The target is thiamine biosynthesis protein ThiS from Vibrionaceae.

Target sequence: MTTTTAIQIRVNDKPVEIPADDTTLSALLTQLAMPLDATAVALNDEIVARSAWDATVLSAGDRIALFQAIAGG

Starting antibody Fv, numbered sequentially along each chain: VH: EVQLVQSGAEVKKPGESLKISCKGSGYTSPYARYGWVRQMPGKGLEWMGMIQPSIDLTYYSEKFKVQVTISADKSISTAYLQWSSLKASDTAMYYCARTETGKNDLTYYWGQGTLVTVSS VL: DIVMTQTPLSLSVTPGQPASISCRSSQSLEHSNSKISLHWYLQKPGQSPQLLIYEVSKRASGVPDRFSGSGSGTDFTLKISRVEAEDVGVYYCMQGLEWPLTFGQGTKVEIK

Computed backbone of the complex, before any changes:
């Protein structure tokens, strides 16, 4: 049942494919091996809090920006 | 097999700029990351930061954040480490390292090192 | 930052004898994904560092089976069952759990 179907999103203005069976921000960050404490995320120009990453579902064509998280910020 | 070839040794004076390079060859993962590691004379290894060119992501250790610029040219599989104004305390061996995946881990592959000497 | 502490910092070993190096982290390296990003590198005299052991206990390609790694949580160990002349150099542990990546201070291994 796990499919090879994928959606294409953009990460820092570059194309990235993620499996269609788990399209959360958490799944993306795991696929990219991002350090969760050190990463800030914006989805379509809006900051997404770490507490919402598990619940944030991505659609094809979504634009994700990943940054180094600023201490204290 | 991946090989990393770094640019040659540099002898500089304080205040001069410098850009050193690390060129990869062989298979390259779309998630490859290039890290830079400093080793001061007689000292241990210090991770300076990294770049993942596939998504234009950089990260700097706080110690090096304003000291250097890390960049890459994906079209020629090359990462760069750059100073706008060198200090004598920048004298060290600089290694690049690359991972085959987009992981936090340091890579399996290291360059030969670039010795940078900064003295008046 | 996660501080990595190695002991001993220097080790002089008779050829053919075992050697053991300890690496301790200032916080657990356990991750919810079940991987422990604790790695060991060897820097032979005049050479670049080279990966020796990754993910606590997995040997890198070409590394002899006399090298083994173990540990969990904050306490990790590299063992060489019988030290040979080619094993001289400085051994570093490193954590890959979070940025900045950090190394231990290094353990210099010499033949007596």
């Amino acid at each position: 049942m796990t499919t090879t179907t994928a959606i294409q999103i953009r990460v820092n203005d570059k194309p990235v494919e993620i499996p269609a069976d788990d399209t959360t921000l958490s799944a993306l960050l795991t696929q990219l091996a991002m350090p969760l404490d050190a990463t800030a995320v914006a989805l379509n120009d809006e900051i997404v809090a770490r507490s919402a990453w598990d619940a944030t579902v991505l659609s094809a064509g979504d634009r994700i920006a990943l940054f180094q998280a600023i201490a204290g910020g | 097999e991946v090989q990393l070839v770094q640019s040659g040794a540099e002898v500089k004076k304080p205040g001069e700029s410098l850009k050193i390079s690390c060129k990869g060859s062989g298979y390259t993962s779309p998630y490859a990351r290039y890290g830079w590691v400093r080793q001061m004379p007689g000292k241990g290894l210090e991770w300076m930061g990294m770049i993942q060119p596939s998504i234009d992501l950089t990260y700097y250790s706080e110690k090096f954040k304003v000291q250097v610029t890390i960049s890459a040219d994906k079209s020629i599989s090359t990462a760069y480490l750059q100073w706008s104004s060198l200090k004598a305390s920048d004298t060290a061996m600089y290694y690049c390292a690359r991972t085959e995946t987009g992981k936090n881990d340091l890579t399996y592959y290291w360059g030969q090192g670039t010795l940078v000497t900064v003295s008046s | 930052d996660i501080v990595m502490t190695q002991t001993p910092l220097s080790l002089s070993v008779t050829p053919g004898q075992p050697a053991s190096i300890s690496c301790r982290s200032s916080q657990s390296l356990e991750h919810s994904n079940s991987k422990i990003s604790l790695h060991w590198y060897l820097q032979k005299p005049g050479q670049s560092p080279q990966l020796l052991i990754y993910e606590v206990s997995k040997r890198a390609s070409g590394v002899p089976d006399r090298f083994s790694g173990s540990g969990s949580g904050t306490d990790f160990t590299l063992k060489i069952s019988r030290v040979e002349a080619e094993d001289v150099g400085v051994y570093y542990c490193m954590q890959g759990l979070e940025w900045p990546l950090t190394f231990g201070q290094g353990t210099k291994v010499e033949i007596k």

Every structure and binding outcome described here is a computational prediction, not a measurement.

## Trial 1: heavy-chain Ser54

Changing heavy-chain Ser54 to Tyr, in CDR-H2, greatly improves predicted binding over the starting design. The serine only grazes target Lys14, whereas the tyrosine lies along target Lys14, Pro15 and Val16 and hydrogen-bonds to the Pro15 backbone. Its ring probably covers strand surface that serine cannot reach. Nearby, heavy-chain Tyr31 gains contact with target Val16 and moves its hydrogen bond from target Gln31 to the Glu17 backbone. This design becomes the template, the best so far and the basis for further substitutions.

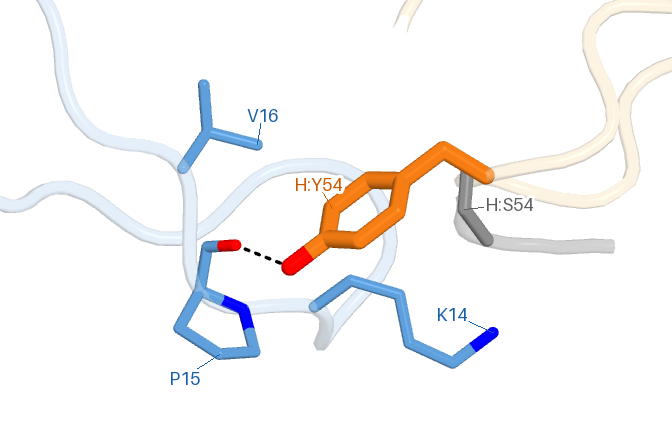
Heavy-chain Ser54 to Tyr, with the old side chain in gray, the new one in orange, and target Lys14, Pro15 and Val16 in blue. These views use one predicted model apiece and draw its polar contacts as dashes; the text goes by what most predictions agree on, which may be fewer bonds.

## Trial 2: heavy-chain Arg33 and Thr99, light-chain Leu97

This trial combines heavy-chain Arg33 to Leu (CDR-H1), heavy-chain Thr99 to Asp (CDR-H3) and light-chain Leu97 to Tyr (CDR-L3). Predicted binding is essentially unchanged, and the template stays. The heavy-chain substitutions give up most of their contact with target Ala33, including the arginine's hydrogen bond to its backbone. Heavy-chain Asn104 bonds to that backbone instead, which may compensate. The light-chain tyrosine, like the leucine, only brushes target Asp37.

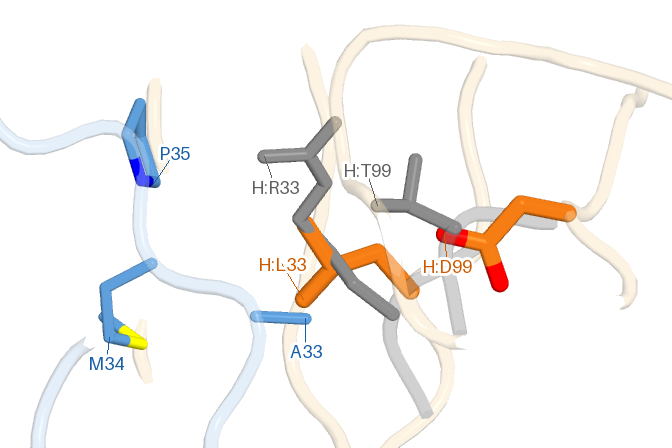
Heavy-chain Arg33 to Leu and Thr99 to Asp, beside target Ala33, Met34 and Pro35.

## Trial 3: heavy-chain Tyr59

With heavy-chain Tyr59 to Trp, in CDR-H2, predicted binding is reduced. The tyrosine rests against target Met34, Pro35, Ala38 and Gln68 and hydrogen-bonds to target Thr39. Tryptophan keeps Met34 and Pro35 and bonds to the Ala38 backbone, but loses Thr39 and Gln68. Heavy-chain Gln52 and Leu57 also come away from target Met34, suggesting that the larger ring disturbs its neighbours. The template keeps tyrosine.

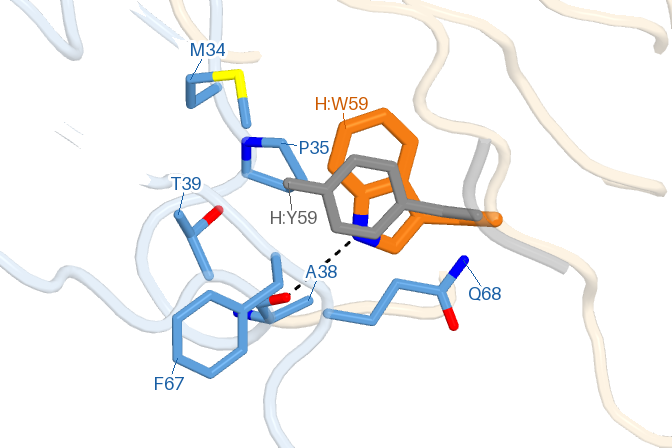
Heavy-chain Tyr59 to Trp, among target Met34, Pro35, Ala38, Thr39 and Gln68.

## Trial 4: heavy-chain Ser29 and Ile55, light-chain Leu101

Together, heavy-chain Ser29 to Tyr (CDR-H1), heavy-chain Ile55 to Leu (CDR-H2) and light-chain Leu101 to Tyr (CDR-L3) improve predicted binding. The tyrosines reach the target from positions that had no steady contact: heavy-chain Tyr29 hydrogen-bonds to the target Gln31 backbone, and light-chain Tyr101 just reaches target Pro35. The leucine retains target Val11 but gives up the isoleucine's contacts with Asn12, Lys14, Met34 and Leu66.

The backbones of heavy-chain Tyr54 and Thr58 also gain hydrogen bonds to target Lys14 and Gln68, respectively. New bonds may outweigh the lost contacts, but no single substitution can be credited. All three enter the template.

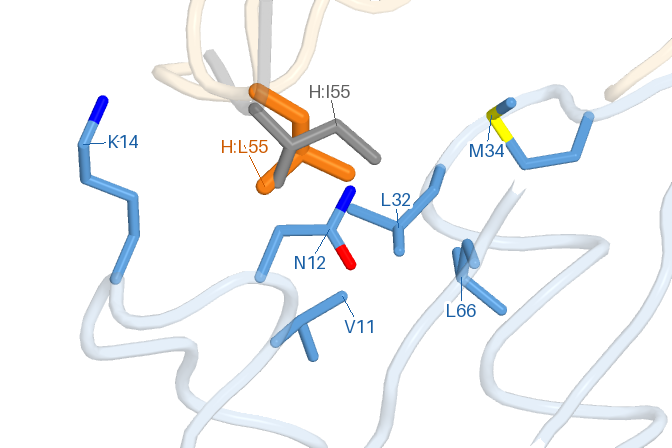
Heavy-chain Ile55 to Leu, with target Val11, Asn12, Lys14, Leu32, Met34 and Leu66.

## Trial 5: heavy-chain Arg33, light-chain Trp99

Heavy-chain Arg33 to Ala (CDR-H1) is paired with light-chain Trp99 to Thr (CDR-L3), and predicted binding is improved. The threonine keeps the tryptophan's backbone hydrogen bond to target Asp37, adds a side-chain bond to it, and fits against target Pro35 and Asp37. A small hydroxyl-bearing residue plausibly suits this acidic loop. The alanine only skims target Leu32 and Ala33, where the arginine pressed against Ala33. Their separate effects are unknown, and both substitutions join the template.

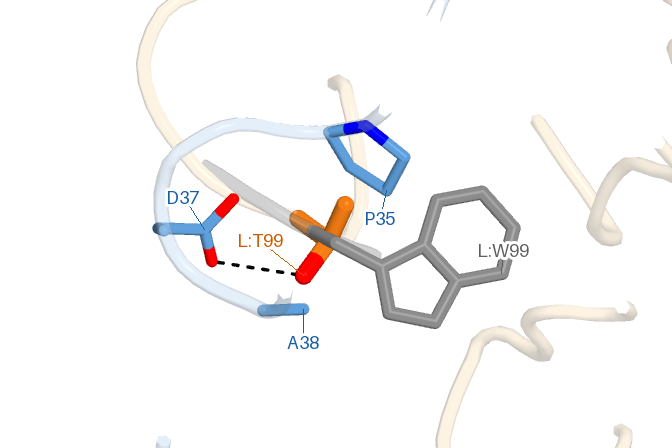
Light-chain Trp99 to Thr, next to target Pro35, Asp37 and Ala38.

## Trial 6: heavy-chain Tyr29, Gln52 and Gly102

The heavy-chain substitutions Tyr29 to His (CDR-H1), Gln52 to Met (CDR-H2) and Gly102 to Gln (CDR-H3) sharply reduce predicted binding and are dropped. Histidine loses the tyrosine's hydrogen bond to the target Gln31 backbone. Methionine contacts target Leu32 and Met34 but cannot replace the glutamine's bond to the Leu32 backbone. Heavy-chain position 102 remains marginal. Losing these bonds to the target helix is a likely cause, though neither loss is tested alone.

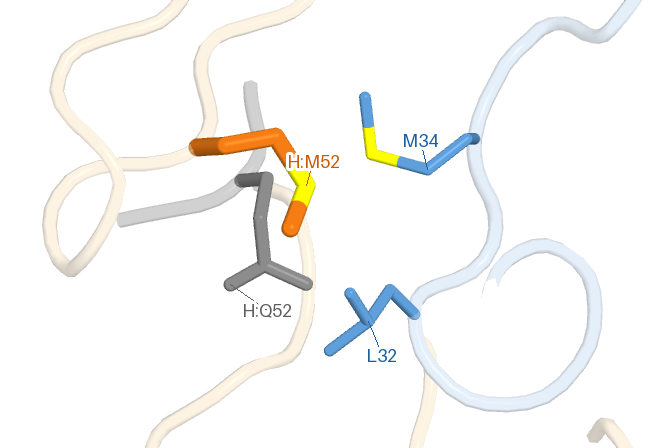
Heavy-chain Gln52 to Met, beside target Leu32 and Met34.

## Trial 7: light-chain Asn33

Light-chain Asn33 to Asp, in CDR-L1, leaves predicted binding about the same. The asparagine makes only slight contact with target Asp54, and the aspartate puts a like charge near it. Any repulsion seems to cost little, perhaps because the position is peripheral. The template is kept.

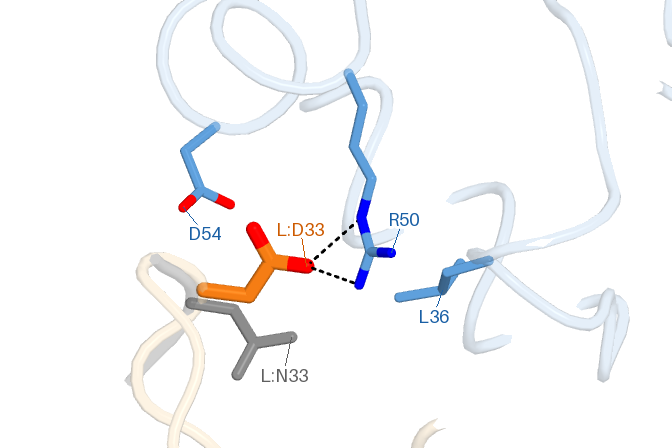
Light-chain Asn33 to Asp, with target Leu36, Arg50 and Asp54.

## Trial 8: heavy-chain Thr58, light-chain Lys35

After heavy-chain Thr58 to Pro (CDR-H2) and light-chain Lys35 to Arg (CDR-L1), predicted binding is effectively unchanged. The threonine's hydrogen bond to target Gln68 comes from its backbone and survives with proline, which suggests that the side chain matters little. The arginine merely grazes target Thr30, where the lysine had no steady contact. Neither is carried forward.

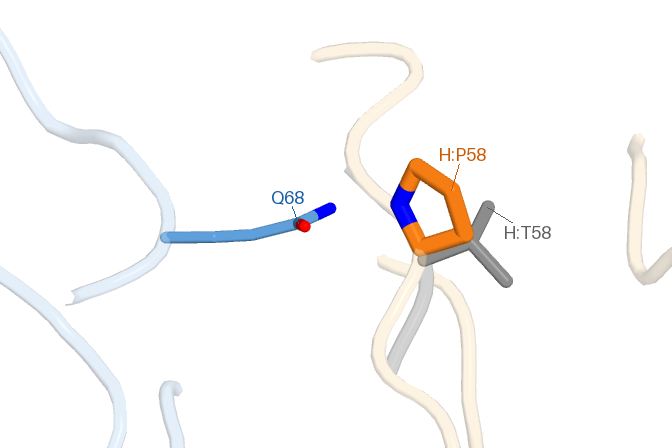
Heavy-chain Thr58 to Pro, beside target Gln68.

## Trial 9: heavy-chain Tyr54, light-chain Thr99

Heavy-chain Tyr54 to Lys (CDR-H2) comes with light-chain Thr99 to Ala (CDR-L3). Predicted binding is greatly reduced, so the template stands. Lysine loses the tyrosine's close fit and hydrogen bonds along target Lys14 to Val16, and brings a positive charge near Lys14. Alanine keeps target Pro35 but loses the threonine's hold on Asp37. The strand losses agree with trial 1, although either substitution may contribute.

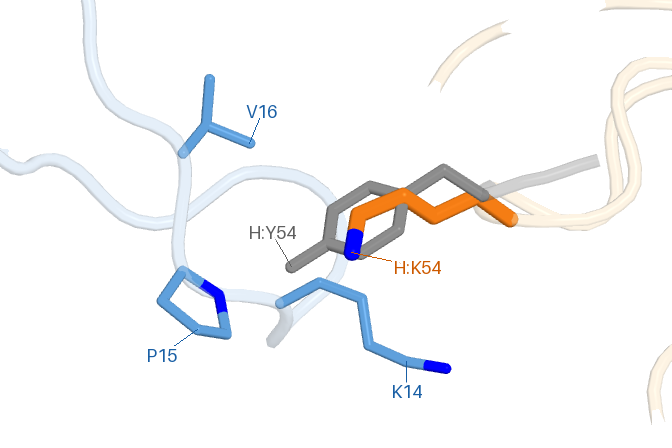
Heavy-chain Tyr54 to Lys, alongside target Lys14, Pro15 and Val16.

## Trial 10: heavy-chain Lys103

Changing heavy-chain Lys103 to Arg, in CDR-H3, makes no appreciable difference to predicted binding. The lysine only brushes target Thr30 and Ala33, and the arginine keeps the charge without any lasting contact, so little appears to be at stake. Light-chain His31 gains a hydrogen bond to target Arg50 without evident benefit. Lysine stays in the template.

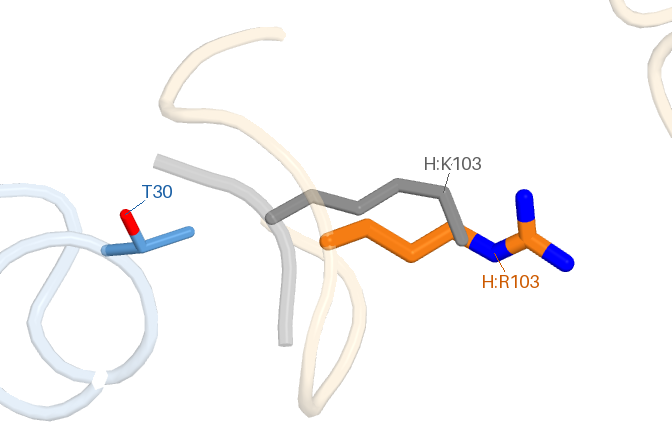
Heavy-chain Lys103 to Arg, with target Thr30.

## Trial 11: heavy-chain Tyr59

Heavy-chain Tyr59 to Asn, in CDR-H2, reduces predicted binding and is not kept. Asparagine retains target Pro35 but loses Met34, Ala38, Gln68 and the hydrogen bond to Thr39. With tryptophan also disfavored, the site seems to need tyrosine's particular shape: a ring that spans these residues and a hydroxyl placed for target Thr39.

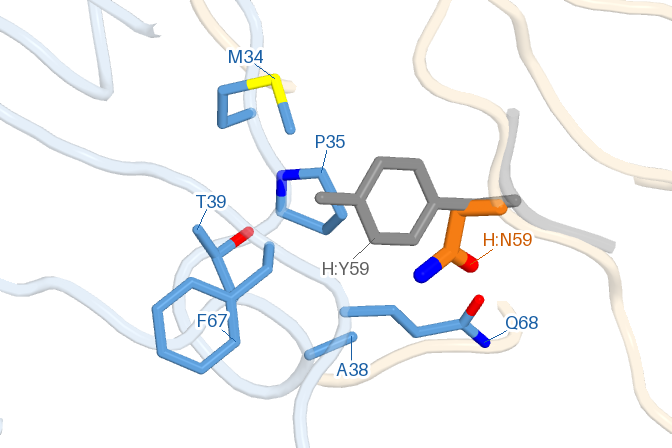
Heavy-chain Tyr59 to Asn, among target Met34, Pro35, Ala38, Thr39 and Gln68.

## Trial 12: light-chain His31

With light-chain His31 to Phe, in CDR-L1, predicted binding is much the same. Either ring lies against target Arg50, so a flat surface seems sufficient and histidine's polar atoms dispensable. The template retains histidine.

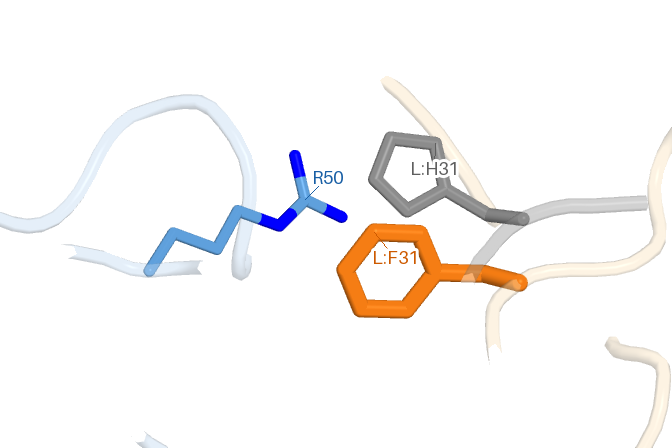
Light-chain His31 to Phe, next to target Arg50.

## Trial 13: heavy-chain Tyr31, light-chain Tyr101

Combining heavy-chain Tyr31 to Phe (CDR-H1) with light-chain Tyr101 to Trp (CDR-L3) reduces predicted binding. Phenylalanine still meets target Val16, Gln31 and Leu32, but lacks the hydroxyl that bonds to the target Glu17 backbone. Heavy-chain Tyr54 also loses its packing against target Pro15 and Val16, while the tryptophan makes fuller contact with target Pro35. The hydroxyl may help seat the binder on the strand, though the paired change leaves this uncertain. Both substitutions are discarded.

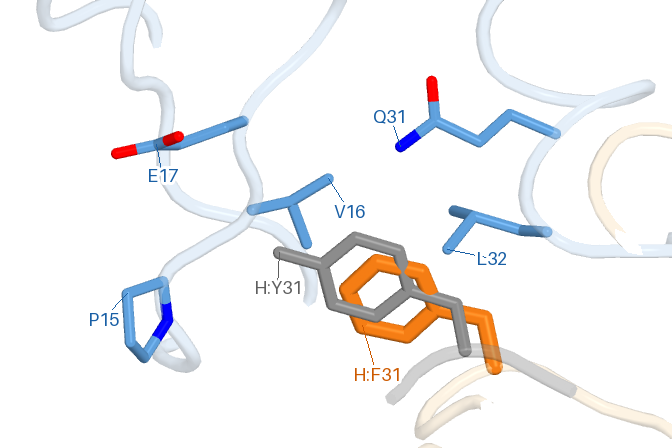
Heavy-chain Tyr31 to Phe, with target Pro15, Val16, Glu17, Gln31 and Leu32.

## Trial 14: heavy-chain Tyr31 and Ala33

In CDR-H1, heavy-chain Tyr31 to Met and Ala33 to Met are made together, and predicted binding is reduced. Heavy-chain Met31 keeps target Val16 and Leu32 but loses Gln31 and the Glu17 backbone bond. Heavy-chain Met33 adds packing against target Ala33 and Met34, while heavy-chain Gln52 loses Met34. As in trial 13, heavy-chain Tyr54 loosens from target Pro15 and Val16, hinting that the two tyrosines support each other. The template remains as it was.

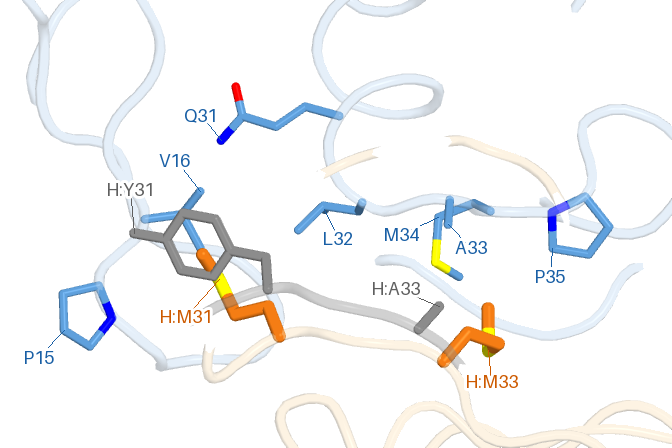
Heavy-chain Tyr31 to Met and Ala33 to Met, with target Val16, Gln31, Leu32, Ala33 and Met34.

## Trial 15: light-chain Glu98

Light-chain Glu98 to Gln, in CDR-L3, leaves predicted binding essentially unchanged and is not adopted. Both side chains rest against target Asp37. Removing a negative charge beside an aspartate could relieve repulsion, but there is apparently little to relieve in this template.

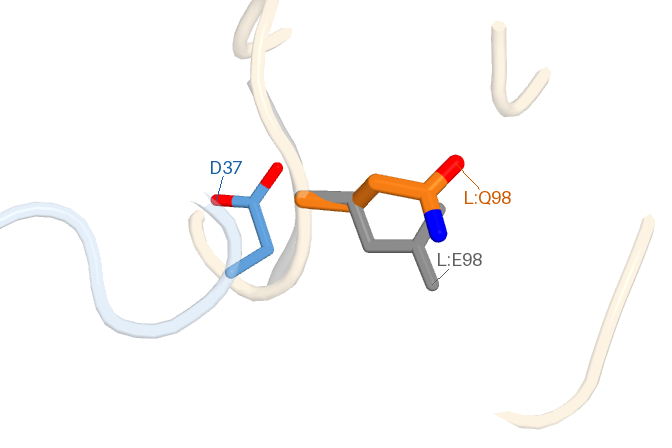
Light-chain Glu98 to Gln, beside target Asp37.

## Trial 16: heavy-chain Gln52 and Tyr59

With heavy-chain Gln52 to Tyr and Tyr59 to Leu, both in CDR-H2, predicted binding is strongly reduced. The new tyrosine preserves the glutamine's contacts and adds a hydrogen bond to the target Ala33 backbone. The leucine keeps target Pro35 and Gln68 but loses Met34, Ala38 and the Thr39 bond, and heavy-chain Thr58 loses its bond to target Gln68. Trials 3 and 11 make the removal of heavy-chain Tyr59 a likely contributor, though added bulk at position 52 may also matter. Neither substitution is kept.

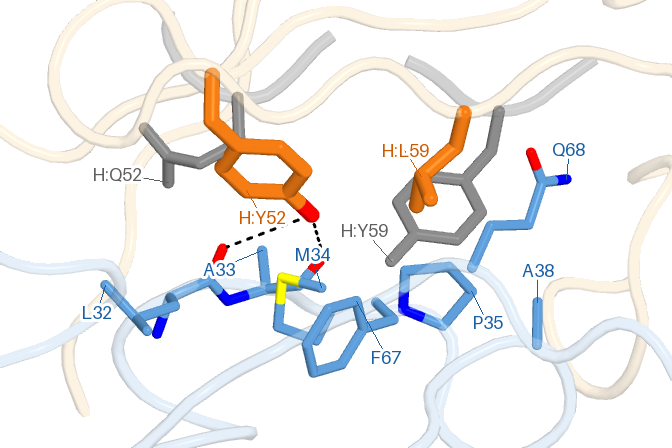
Heavy-chain Gln52 to Tyr and Tyr59 to Leu, with target Leu32, Ala33, Met34, Pro35, Ala38 and Gln68.

## What the predictions favor

The best design overall is the template from trial 5, with predicted binding greatly improved over the start and a confidently modelled interface. It carries heavy-chain Ser29 to Tyr, Arg33 to Ala, Ser54 to Tyr and Ile55 to Leu, plus light-chain Trp99 to Thr and Leu101 to Tyr.

Final sequence: VH: EVQLVQSGAEVKKPGESLKISCKGSGYTYPYAAYGWVRQMPGKGLEWMGMIQPYLDLTYYSEKFKVQVTISADKSISTAYLQWSSLKASDTAMYYCARTETGKNDLTYYWGQGTLVTVSS VL: DIVMTQTPLSLSVTPGQPASISCRSSQSLEHSNSKISLHWYLQKPGQSPQLLIYEVSKRASGVPDRFSGSGSGTDFTLKISRVEAEDVGVYYCMQGLETPYTFGQGTKVEIK

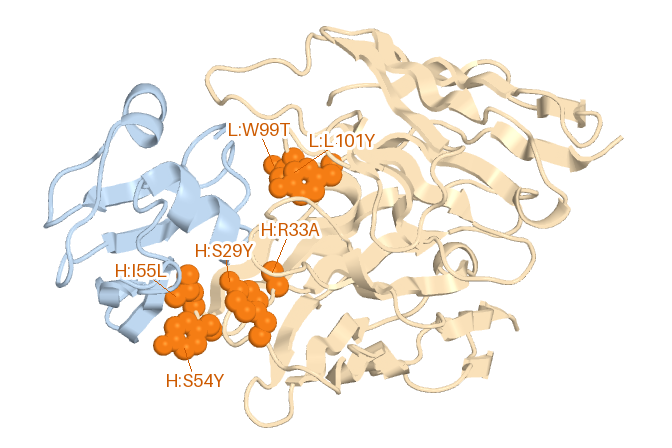
The final complex, with the target in pale blue, the binder in pale orange, and side chains that differ from the start as orange spheres.

The predictions favor side chains that cover the target's surface while also hydrogen-bonding to it, often to its backbone. The clearest cases are heavy-chain Tyr54, on the target strand from Lys14 to Val16, and heavy-chain Tyr59, spanning target Met34, Pro35, Thr39 and Gln68. Combined substitutions give less direct support for heavy-chain Tyr29, Tyr31 and Gln52 as partners for the target backbone, and for a small hydroxyl-bearing residue at light-chain position 99, facing target Asp37.

The changes to avoid are replacing heavy-chain Tyr59 with something larger or smaller, giving up the ring at heavy-chain position 54, and probably removing the polar groups at heavy-chain positions 31 and 52. The substitutions tried in CDR-L1, at light-chain position 98 and at heavy-chain positions 58 and 103 are tolerated but offer no predicted gain.